Designing a minibinder against methyltransferase type 11

The target is methyltransferase type 11 from Alphaproteobacteria.

Target sequence: MAKFHFVEDYERYVADLIRQHPIDTAMSLAVGGSYASVGAIECEILLHAGLEPGMAVVDLGCGSGRLAVALANRIAVGYLGLDVVSALLDYARTKAPKAYRFVLNRALSLPVEAASVDVLCAFSVFTHLLHAETYLYLEDAHRALRPGGRVVLSFLEFAIPDHWAVFDRTIQAQRASTVPHLNQFIERNQIIVWSQRLGYAGVSFIDGNTAPWPSGEPLGQSIAILTKG

Starting binder sequence: MEVEIEIFPEGDAKVLEIWIDTDSGNSYEFVFRFYPDEDGNLDVFDNRAYKKSADDPDGTELLEIPEDVNSLEDILDIIKEQVK

In silico complex, binder last:
């Protein structure tokens, strides 16, 4: 079975959090904290990107379910959450409606049929993957999407000052040989070139420090929306 | 009391997932992972249990359950001990 290079380390990190904190706190910290507020922002981003009732959503890197919970409270969708750590999925199932599906997926492919998905989202996923791994997911997403479907992904880019602060911390850790995990950056031209190679019909971007949705709360990471024609 | 049971694959393992909703409004989720065994032994690993109390609808409690689980009887004993 093919494994991501970080799965075993991430499993240990999640297990350590569970030992150190009440479960609700541990599951929020495992995905970067702010469980309810980030889930709500992610939900608004999907609505902004054209999510409508009855659509089929695949949530790549669903974590402990913060987006799933927000979607369940806001809009009727078909939902499939994918992640690499079973403890996160077990918790997500306790929080989300029983109709939502959660699947352990450690492959660089999506366990869905071709042309079956309206929206595939990946929030804070590709920041932990090598560029080739991201490309393989975008390739398989193109297969999985219906015509007119879209990928909504978040990413770090050098031009955004708050993202540079992440890179600066990575530089300091690299000097000390203490880098704990990958913080992969992607420039917009890379996404544009990849989308063209893969046959996406269009690409648009939202700066991480902006929020063109009703709450006005920015995600922080920048957003790309790739449309299958 | 309502009980739902599901068995599904997860890699080479199987997952037994049991949801229990009590008349008092408490909800429980039990998860037992095991590898299929031709000899009839149940080799459970990575088991977990959660409770959601009617009194605290936003909160989740991680239940302490035995790690040494080798049989369906063990699973039933765990459930009987925890569910109120």
């Amino acid at each position: 079975m093919a494994k991501f290079h970080f799965v075993e380390d991430y499993e240990r990190y999640v297990a350590d959090l569970i030992r150190q904190h009440p479960i609700d706190t541990a599951m929020s910290l495992a995905v970067g904290g702010s469980y309810a507020s980030v889930g709500a922002i992610e939900c608004e981003i999907l609505l902004h990107a054209g999510l409508e009732p009855g659509m089929a959503v695949v949530d790549l890197g669903c974590g402990s379910g913060r987006l799933a919970v927000a979607l369940a409270n806001r809009i009727a969708v078909g939902y499939l959450g994918l992640d690499v750590v079973s403890a996160l999925l077990d918790y997500a199932r306790t929080k989300a409606p029983k109709a939502y599906r959660f699947v352990l997926n450690r492959a660089l492919s999506l366990p869905v049929e071709a042309a079956s998905v309206d929206v595939l989202c990946a929030f804070s996923v590709f920041t932990h993957l090598l560029h080739a791994e991201t490309y393989l997911y975008l390739e398989d997403a193109h297969r999985a999407l219906r015509p007119g479907g879209r990928v909504v992904l978040s990413f770090l880019e050098f031009a955004i000052p708050d993202h540079w602060a992440v890179f600066d911390r990575t530089i300091q850790a690299q000097r000390a040989s203490t880098v704990p995990h990958l913080n992969q950056f992607i420039e917009r031209n890379q996404i544009i070139v990849w989308s063209q190679r893969l046959g996406y019909a269009g690409v648009s971007f939202i700066d991480g420090n902006t929020a063109p949705w009703p709450s006005g709360e920015p995600l922080g990471q920048s957003i790309a929306i790739l449309t299958k024609g | 009391m309502e009980v739902e049971i599901e068995i599904f694959p997860e890699g080479d393992a199987k997952v037994l997932e049991i949801w229990i909703d009590t008349d008092s409004g408490n909800s429980y989720e039990f998860v037992f992972r095991f590898y299929p065994d031709e000899d009839g032994n149940l080799d459970v690993f990575d088991n977990r249990a959660y409770k959601k109390s009617a009194d605290d609808p936003d909160g989740t409690e991680l239940l302490e359950i035995p790690e040494d689980v080798n049989s369906l009887e063990d699973i039933l004993d765990i459930i009987k001990e925890q569910v109120k």

All structures and outcomes here are computed predictions, with nothing measured in a laboratory.

How does p.Glu29Phe affect binding? In the starting binder, Glu29 sits on the third strand and rests against target Thr94.

Prediction: Binding improves, and this design becomes the parent. The phenylalanine touches target Asp90 and Arg93 as well as Thr94, so its ring probably covers this helix better. Elsewhere, binder Glu17 gains a salt bridge to target Arg93, while binder Phe8 loses touch with that residue.

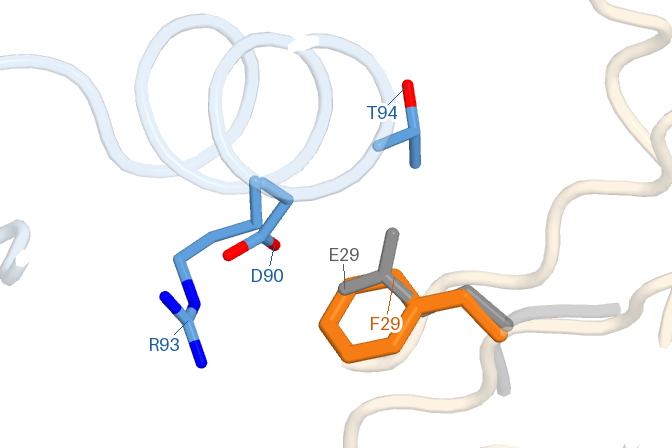
The replacement p.Glu29Phe, with the old side chain in gray, the new one in orange, and target Asp90, Arg93 and Thr94 in blue. Only one of the repeated predictions is pictured each time, with dashes for its possible hydrogen bonds; the text follows the consensus of the predictions, so the two can differ.

Are p.Ser53Ala and p.Thr60Val, made together in a binder loop, favourable for binding? Ser53 has no lasting target contact. Thr60 lies against target Ile23 and Tyr91, and hydrogen-bonds to Lys95 and, through its backbone, to Asp24.

Prediction: Yes, favourable, and both are carried forward. Val60 gives up the bond to target Lys95, keeps the other contacts and adds Thr94, while Ala53 stays off the interface. A nonpolar side chain plausibly suits this largely hydrophobic patch, though neither replacement is tested alone.

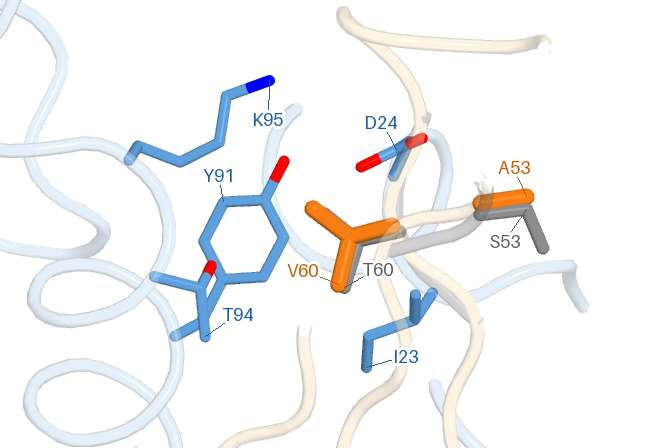
The replacements p.Thr60Val and p.Ser53Ala, with target Ile23, Asp24, Tyr91, Thr94 and Lys95.

What does p.Val60Gly do to affinity? The parent's loop valine nestles against target Ile23, Tyr91 and Thr94, with its backbone bonded to Asp24.

Prediction: Affinity decreases. Glycine only grazes target Ile23 and Asp24, and the backbone bond is gone. Losing the side chain probably uncovers the patch and loosens the loop.

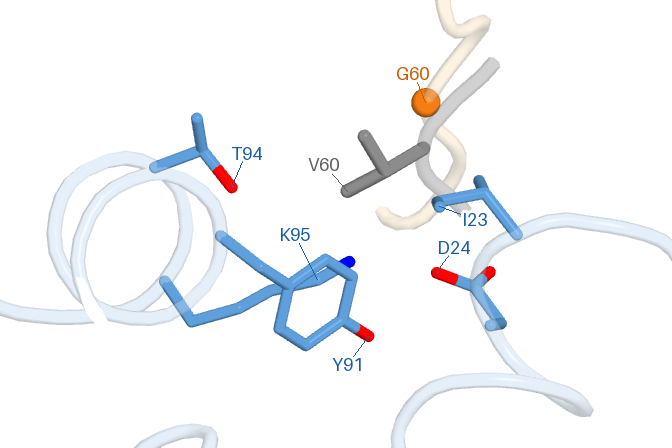
The replacement p.Val60Gly, with target Ile23, Asp24, Tyr91 and Thr94.

Is binding lower or higher after p.Val60Ile, which enlarges the same valine beside target Ile23, Tyr91 and Thr94?

Prediction: Lower, so valine stays. Isoleucine keeps the valine's contacts and also reaches target Lys95, so contacts alone do not explain the loss. The extra carbon may crowd the site.

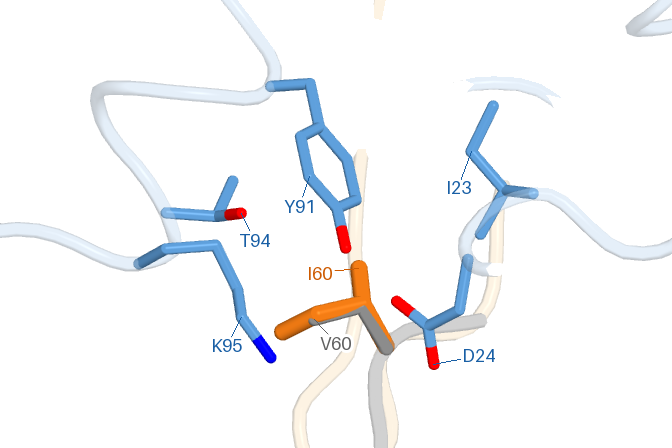
The replacement p.Val60Ile, with target Ile23, Tyr91, Thr94 and Lys95.

How does binding respond to p.Phe29His? The parent's third-strand ring lies on target Arg93 and Thr94.

Prediction: Binding is about unchanged, and the parent stands. Histidine covers both residues and adds a hydrogen bond to target Thr94, suggesting that a flat ring matters more here than hydrophobicity.

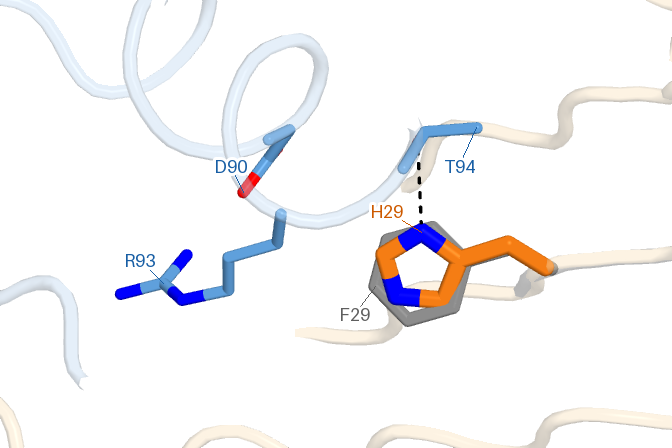
The replacement p.Phe29His, with target Asp90, Arg93 and Thr94.

Could you say whether p.Glu61Asp is favourable? This binder loop glutamate only brushes target Ile23.

Prediction: Neutral, and it is not kept. Aspartate makes the same faint contact, so side-chain length seems to matter little here.

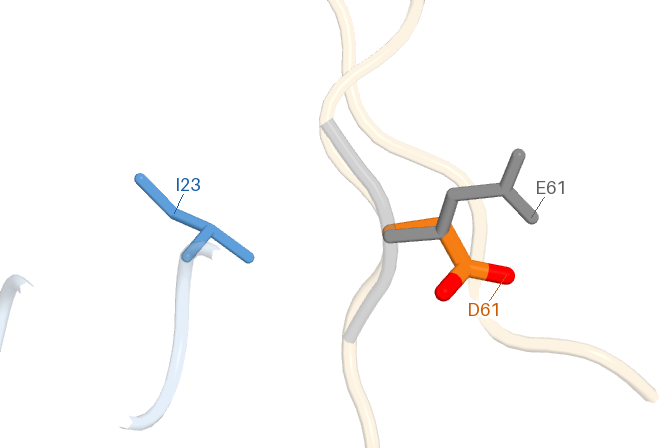
The replacement p.Glu61Asp, with target Ile23.

What is the effect of p.Glu17Leu on affinity? Glu17, on the binder's second strand, forms a salt bridge with target Arg93.

Prediction: Affinity increases, giving a new parent. Leucine lies against target Arg93 without any charge pairing. Arginine has a long hydrocarbon stem, and covering it may be worth more than a salt bridge that competes with water.

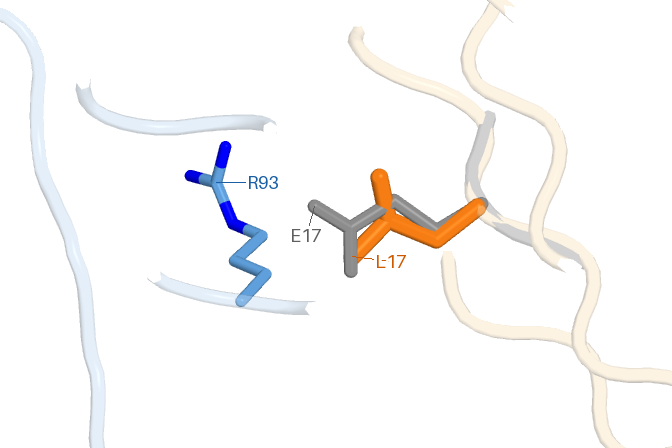
The replacement p.Glu17Leu, with target Arg93.

Does p.Phe29Arg lower or raise binding? It replaces the third-strand ring that covers target Arg93 and Thr94.

Prediction: Binding is lower. The arginine touches only target Thr94. It lacks the ring shared by phenylalanine and histidine, and its positive charge may be repelled by target Arg93.

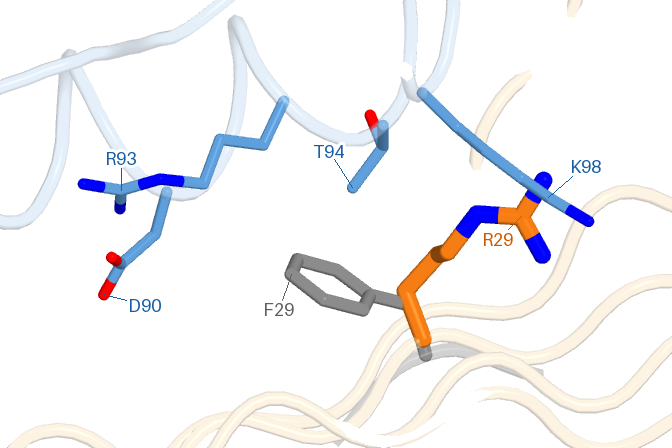
The replacement p.Phe29Arg, with target Asp90, Arg93, Thr94 and Lys98.

How would you characterise binding after p.Glu4Trp? Glu4, on the binder's first strand, lies along target Lys98 and forms a salt bridge with it.

Prediction: Essentially unchanged, so glutamate stays. Tryptophan still leans on target Lys98, and the salt bridge appears dispensable.

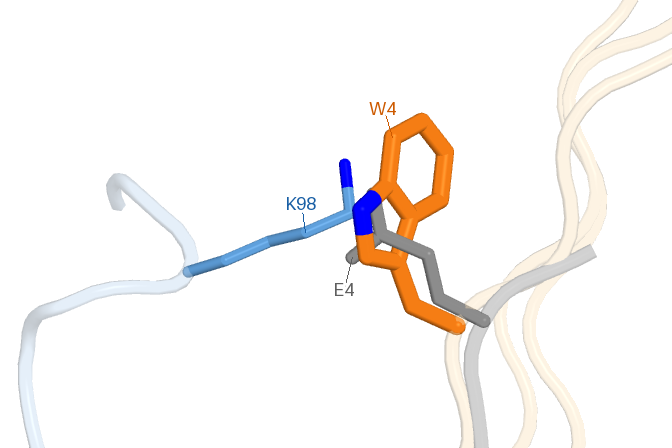
The replacement p.Glu4Trp, with target Lys98.

Is p.Asp21Ser a favourable change? In the parent, this second-strand aspartate has only a glancing contact with target Lys98.

Prediction: Neither favourable nor harmful, and the parent stands. Serine has no lasting target contact, but there was probably little to lose.

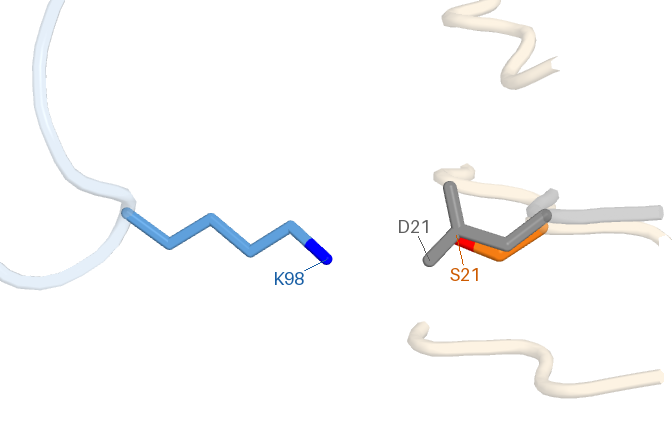
The replacement p.Asp21Ser, with target Lys98.

What do p.Asp46Asn and p.Glu61Gln together do to affinity? Asp46, on the binder's fourth strand, hydrogen-bonds to target Ser86 and sits near the similarly charged Asp90. The binder's loop residue Glu61 skims target Ile23.

Prediction: There is no discernible effect, and neither is kept. Asn46 only grazes target Ser86 and Asp90, and Gln61 still skims target Ile23. Relief from repulsion may offset the lost hydrogen bond, or both may be minor.

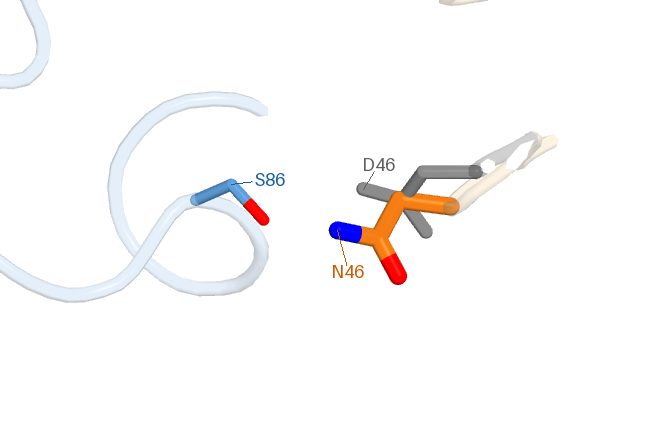
The replacement p.Asp46Asn, with target Ser86.

Is binding lower or higher with both p.Glu4Asp and p.Val31Leu? First-strand Glu4 pairs with target Lys98, and third-strand Val31 rests on target Asp90.

Prediction: Lower. Asp4 scarcely reaches target Lys98, while Leu31 still meets target Asp90. Binder Arg48 loses its bond to target Ser86, and binder Val60 its contact with target Thr94. The bulkier leucine may disturb the fit, but this design cannot separate the two replacements.

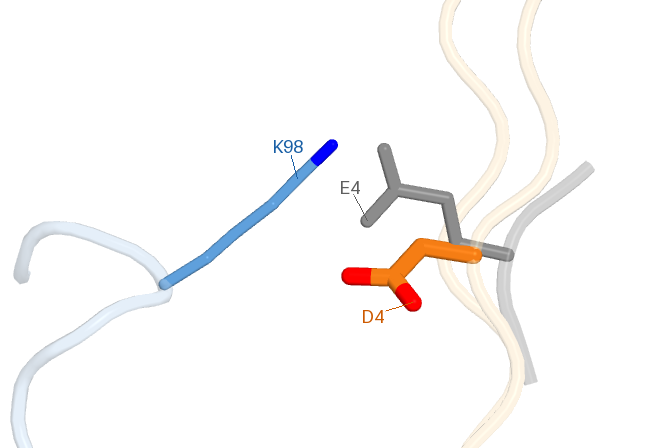
The replacement p.Glu4Asp, with target Lys98.

What is the binding outcome of p.Arg48Ala? This fourth-strand arginine hydrogen-bonds to target Ser86, lies against Ala87 and forms a salt bridge with Asp90.

Prediction: Binding is impaired. Alanine retains only a faint contact with target Asp90. Arginine's reach and positive charge probably both help to hold this end of the helix.

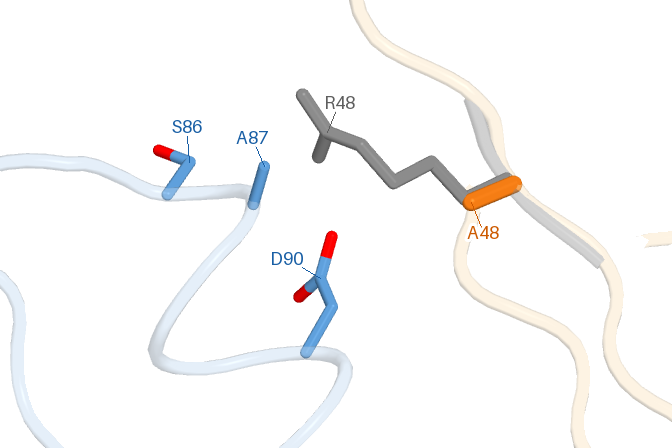
The replacement p.Arg48Ala, with target Ser86, Ala87 and Asp90.

Would p.Glu73Ser favour binding? Glu73 is on the binder's helix and has no persistent contact with the target.

Prediction: It is neutral, and is not carried forward. Serine makes no lasting contact either, as expected away from the interface.

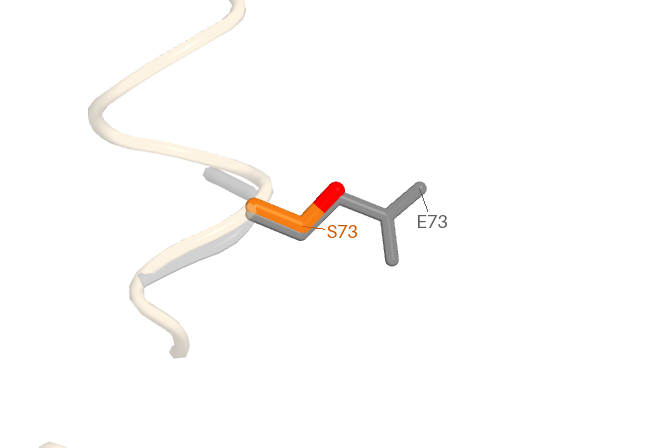
The replacement p.Glu73Ser, with no target residue near enough to draw.

How does affinity respond to p.Glu4Gln, which removes the first-strand charge paired with target Lys98?

Prediction: There is no discernible effect, and the parent stands. Glutamine hardly touches target Lys98, again suggesting that the salt bridge adds little. This points toward Leu31 as the trouble in the earlier pair, without proving it.

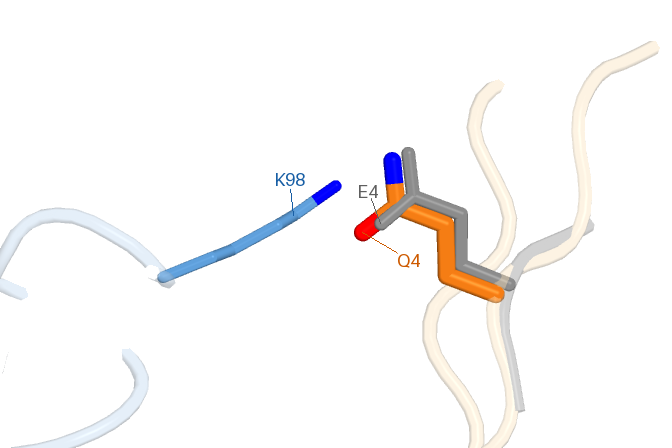
The replacement p.Glu4Gln, with target Lys98.

Is binding lower or higher after p.Leu17Ser combined with p.Val60Ile? Second-strand Leu17 covers target Arg93, and the loop's Val60 meets target Ile23, Tyr91 and Thr94.

Prediction: Lower. Ser17 has no lasting target contact, while Ile60 again extends to target Lys95. The isoleucine is unfavourable by itself, so the serine's share of the loss is uncertain.

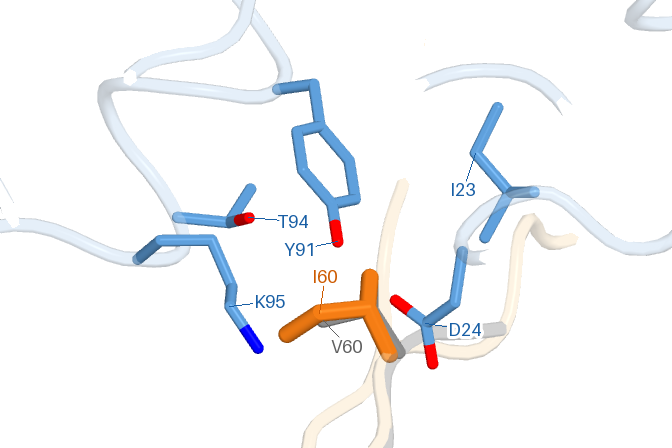
The replacement p.Val60Ile, with target Ile23, Tyr91, Thr94 and Lys95.

How does binding fare with p.Lys52Met? Lys52, on the binder's fourth strand, hydrogen-bonds to the backbone of target Thr94.

Prediction: It is about unchanged, and lysine stays. Methionine rests against target Thr94 instead, perhaps trading a polar contact for a nonpolar one of similar worth.

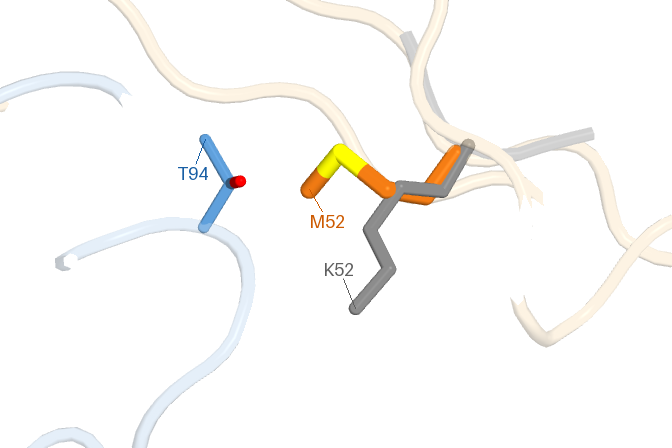
The replacement p.Lys52Met, with target Thr94.

Could you say whether p.Arg33Pro is favourable? Arg33, on the binder's third strand, forms a salt bridge with target Asp90 and lies near the positive charge of target Arg93.

Prediction: No, it is strongly unfavourable. The binder can no longer be placed reliably on the target, so its contacts are unknown. Proline removes the salt bridge and lacks the backbone hydrogen used in strand pairing, so it may also damage the sheet.

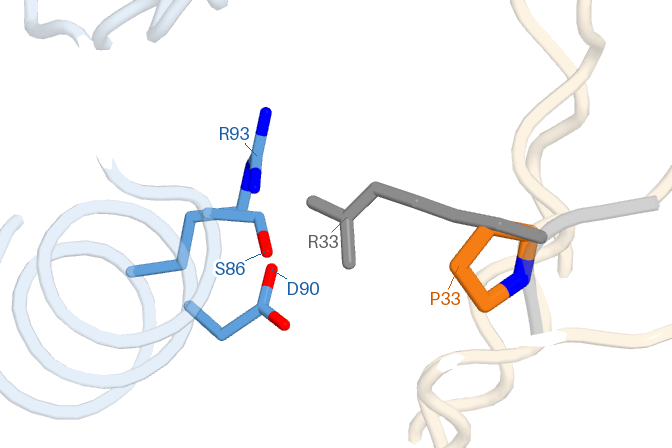
The replacement p.Arg33Pro laid onto the parent's pose, with target Ser86, Asp90 and Arg93.

The best design overall carries p.Glu17Leu, p.Glu29Phe, p.Ser53Ala and p.Thr60Val. It is predicted to bind far better than the starting binder, and its interface is modelled with confidence.

Final binder sequence: MEVEIEIFPEGDAKVLLIWIDTDSGNSYFFVFRFYPDEDGNLDVFDNRAYKKAADDPDGVELLEIPEDVNSLEDILDIIKEQVK

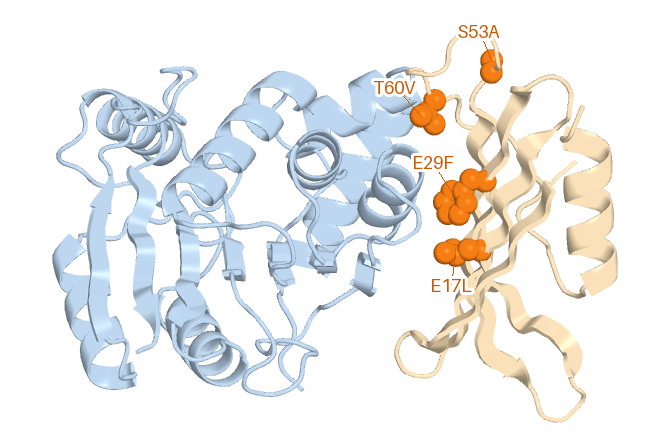
The whole final complex, with the target in pale blue, the binder in pale orange and the side chains that differ from the start as orange spheres.

What does this target want from a binder? The predictions favour a sheet laid along the target's helix from Ser86 to Lys95. Target Arg93 and Thr94 are best covered by leucine at binder position 17 and a flat ring, phenylalanine or histidine, at 29. The patch around target Ile23 and Tyr91 prefers valine at binder position 60. Target Asp90 pairs with binder Arg33 and Arg48, both worth keeping. Binder Trp19 and Tyr50 also line the interface, though neither is tested.

The predictions tolerate the replacements tried at binder positions 21, 46, 52, 61 and 73, and the loss of charge at 4. They argue against glycine or isoleucine at 60, arginine at 29, alanine at 48, the combination of Asp4 and Leu31, and above all proline in the strand at 33.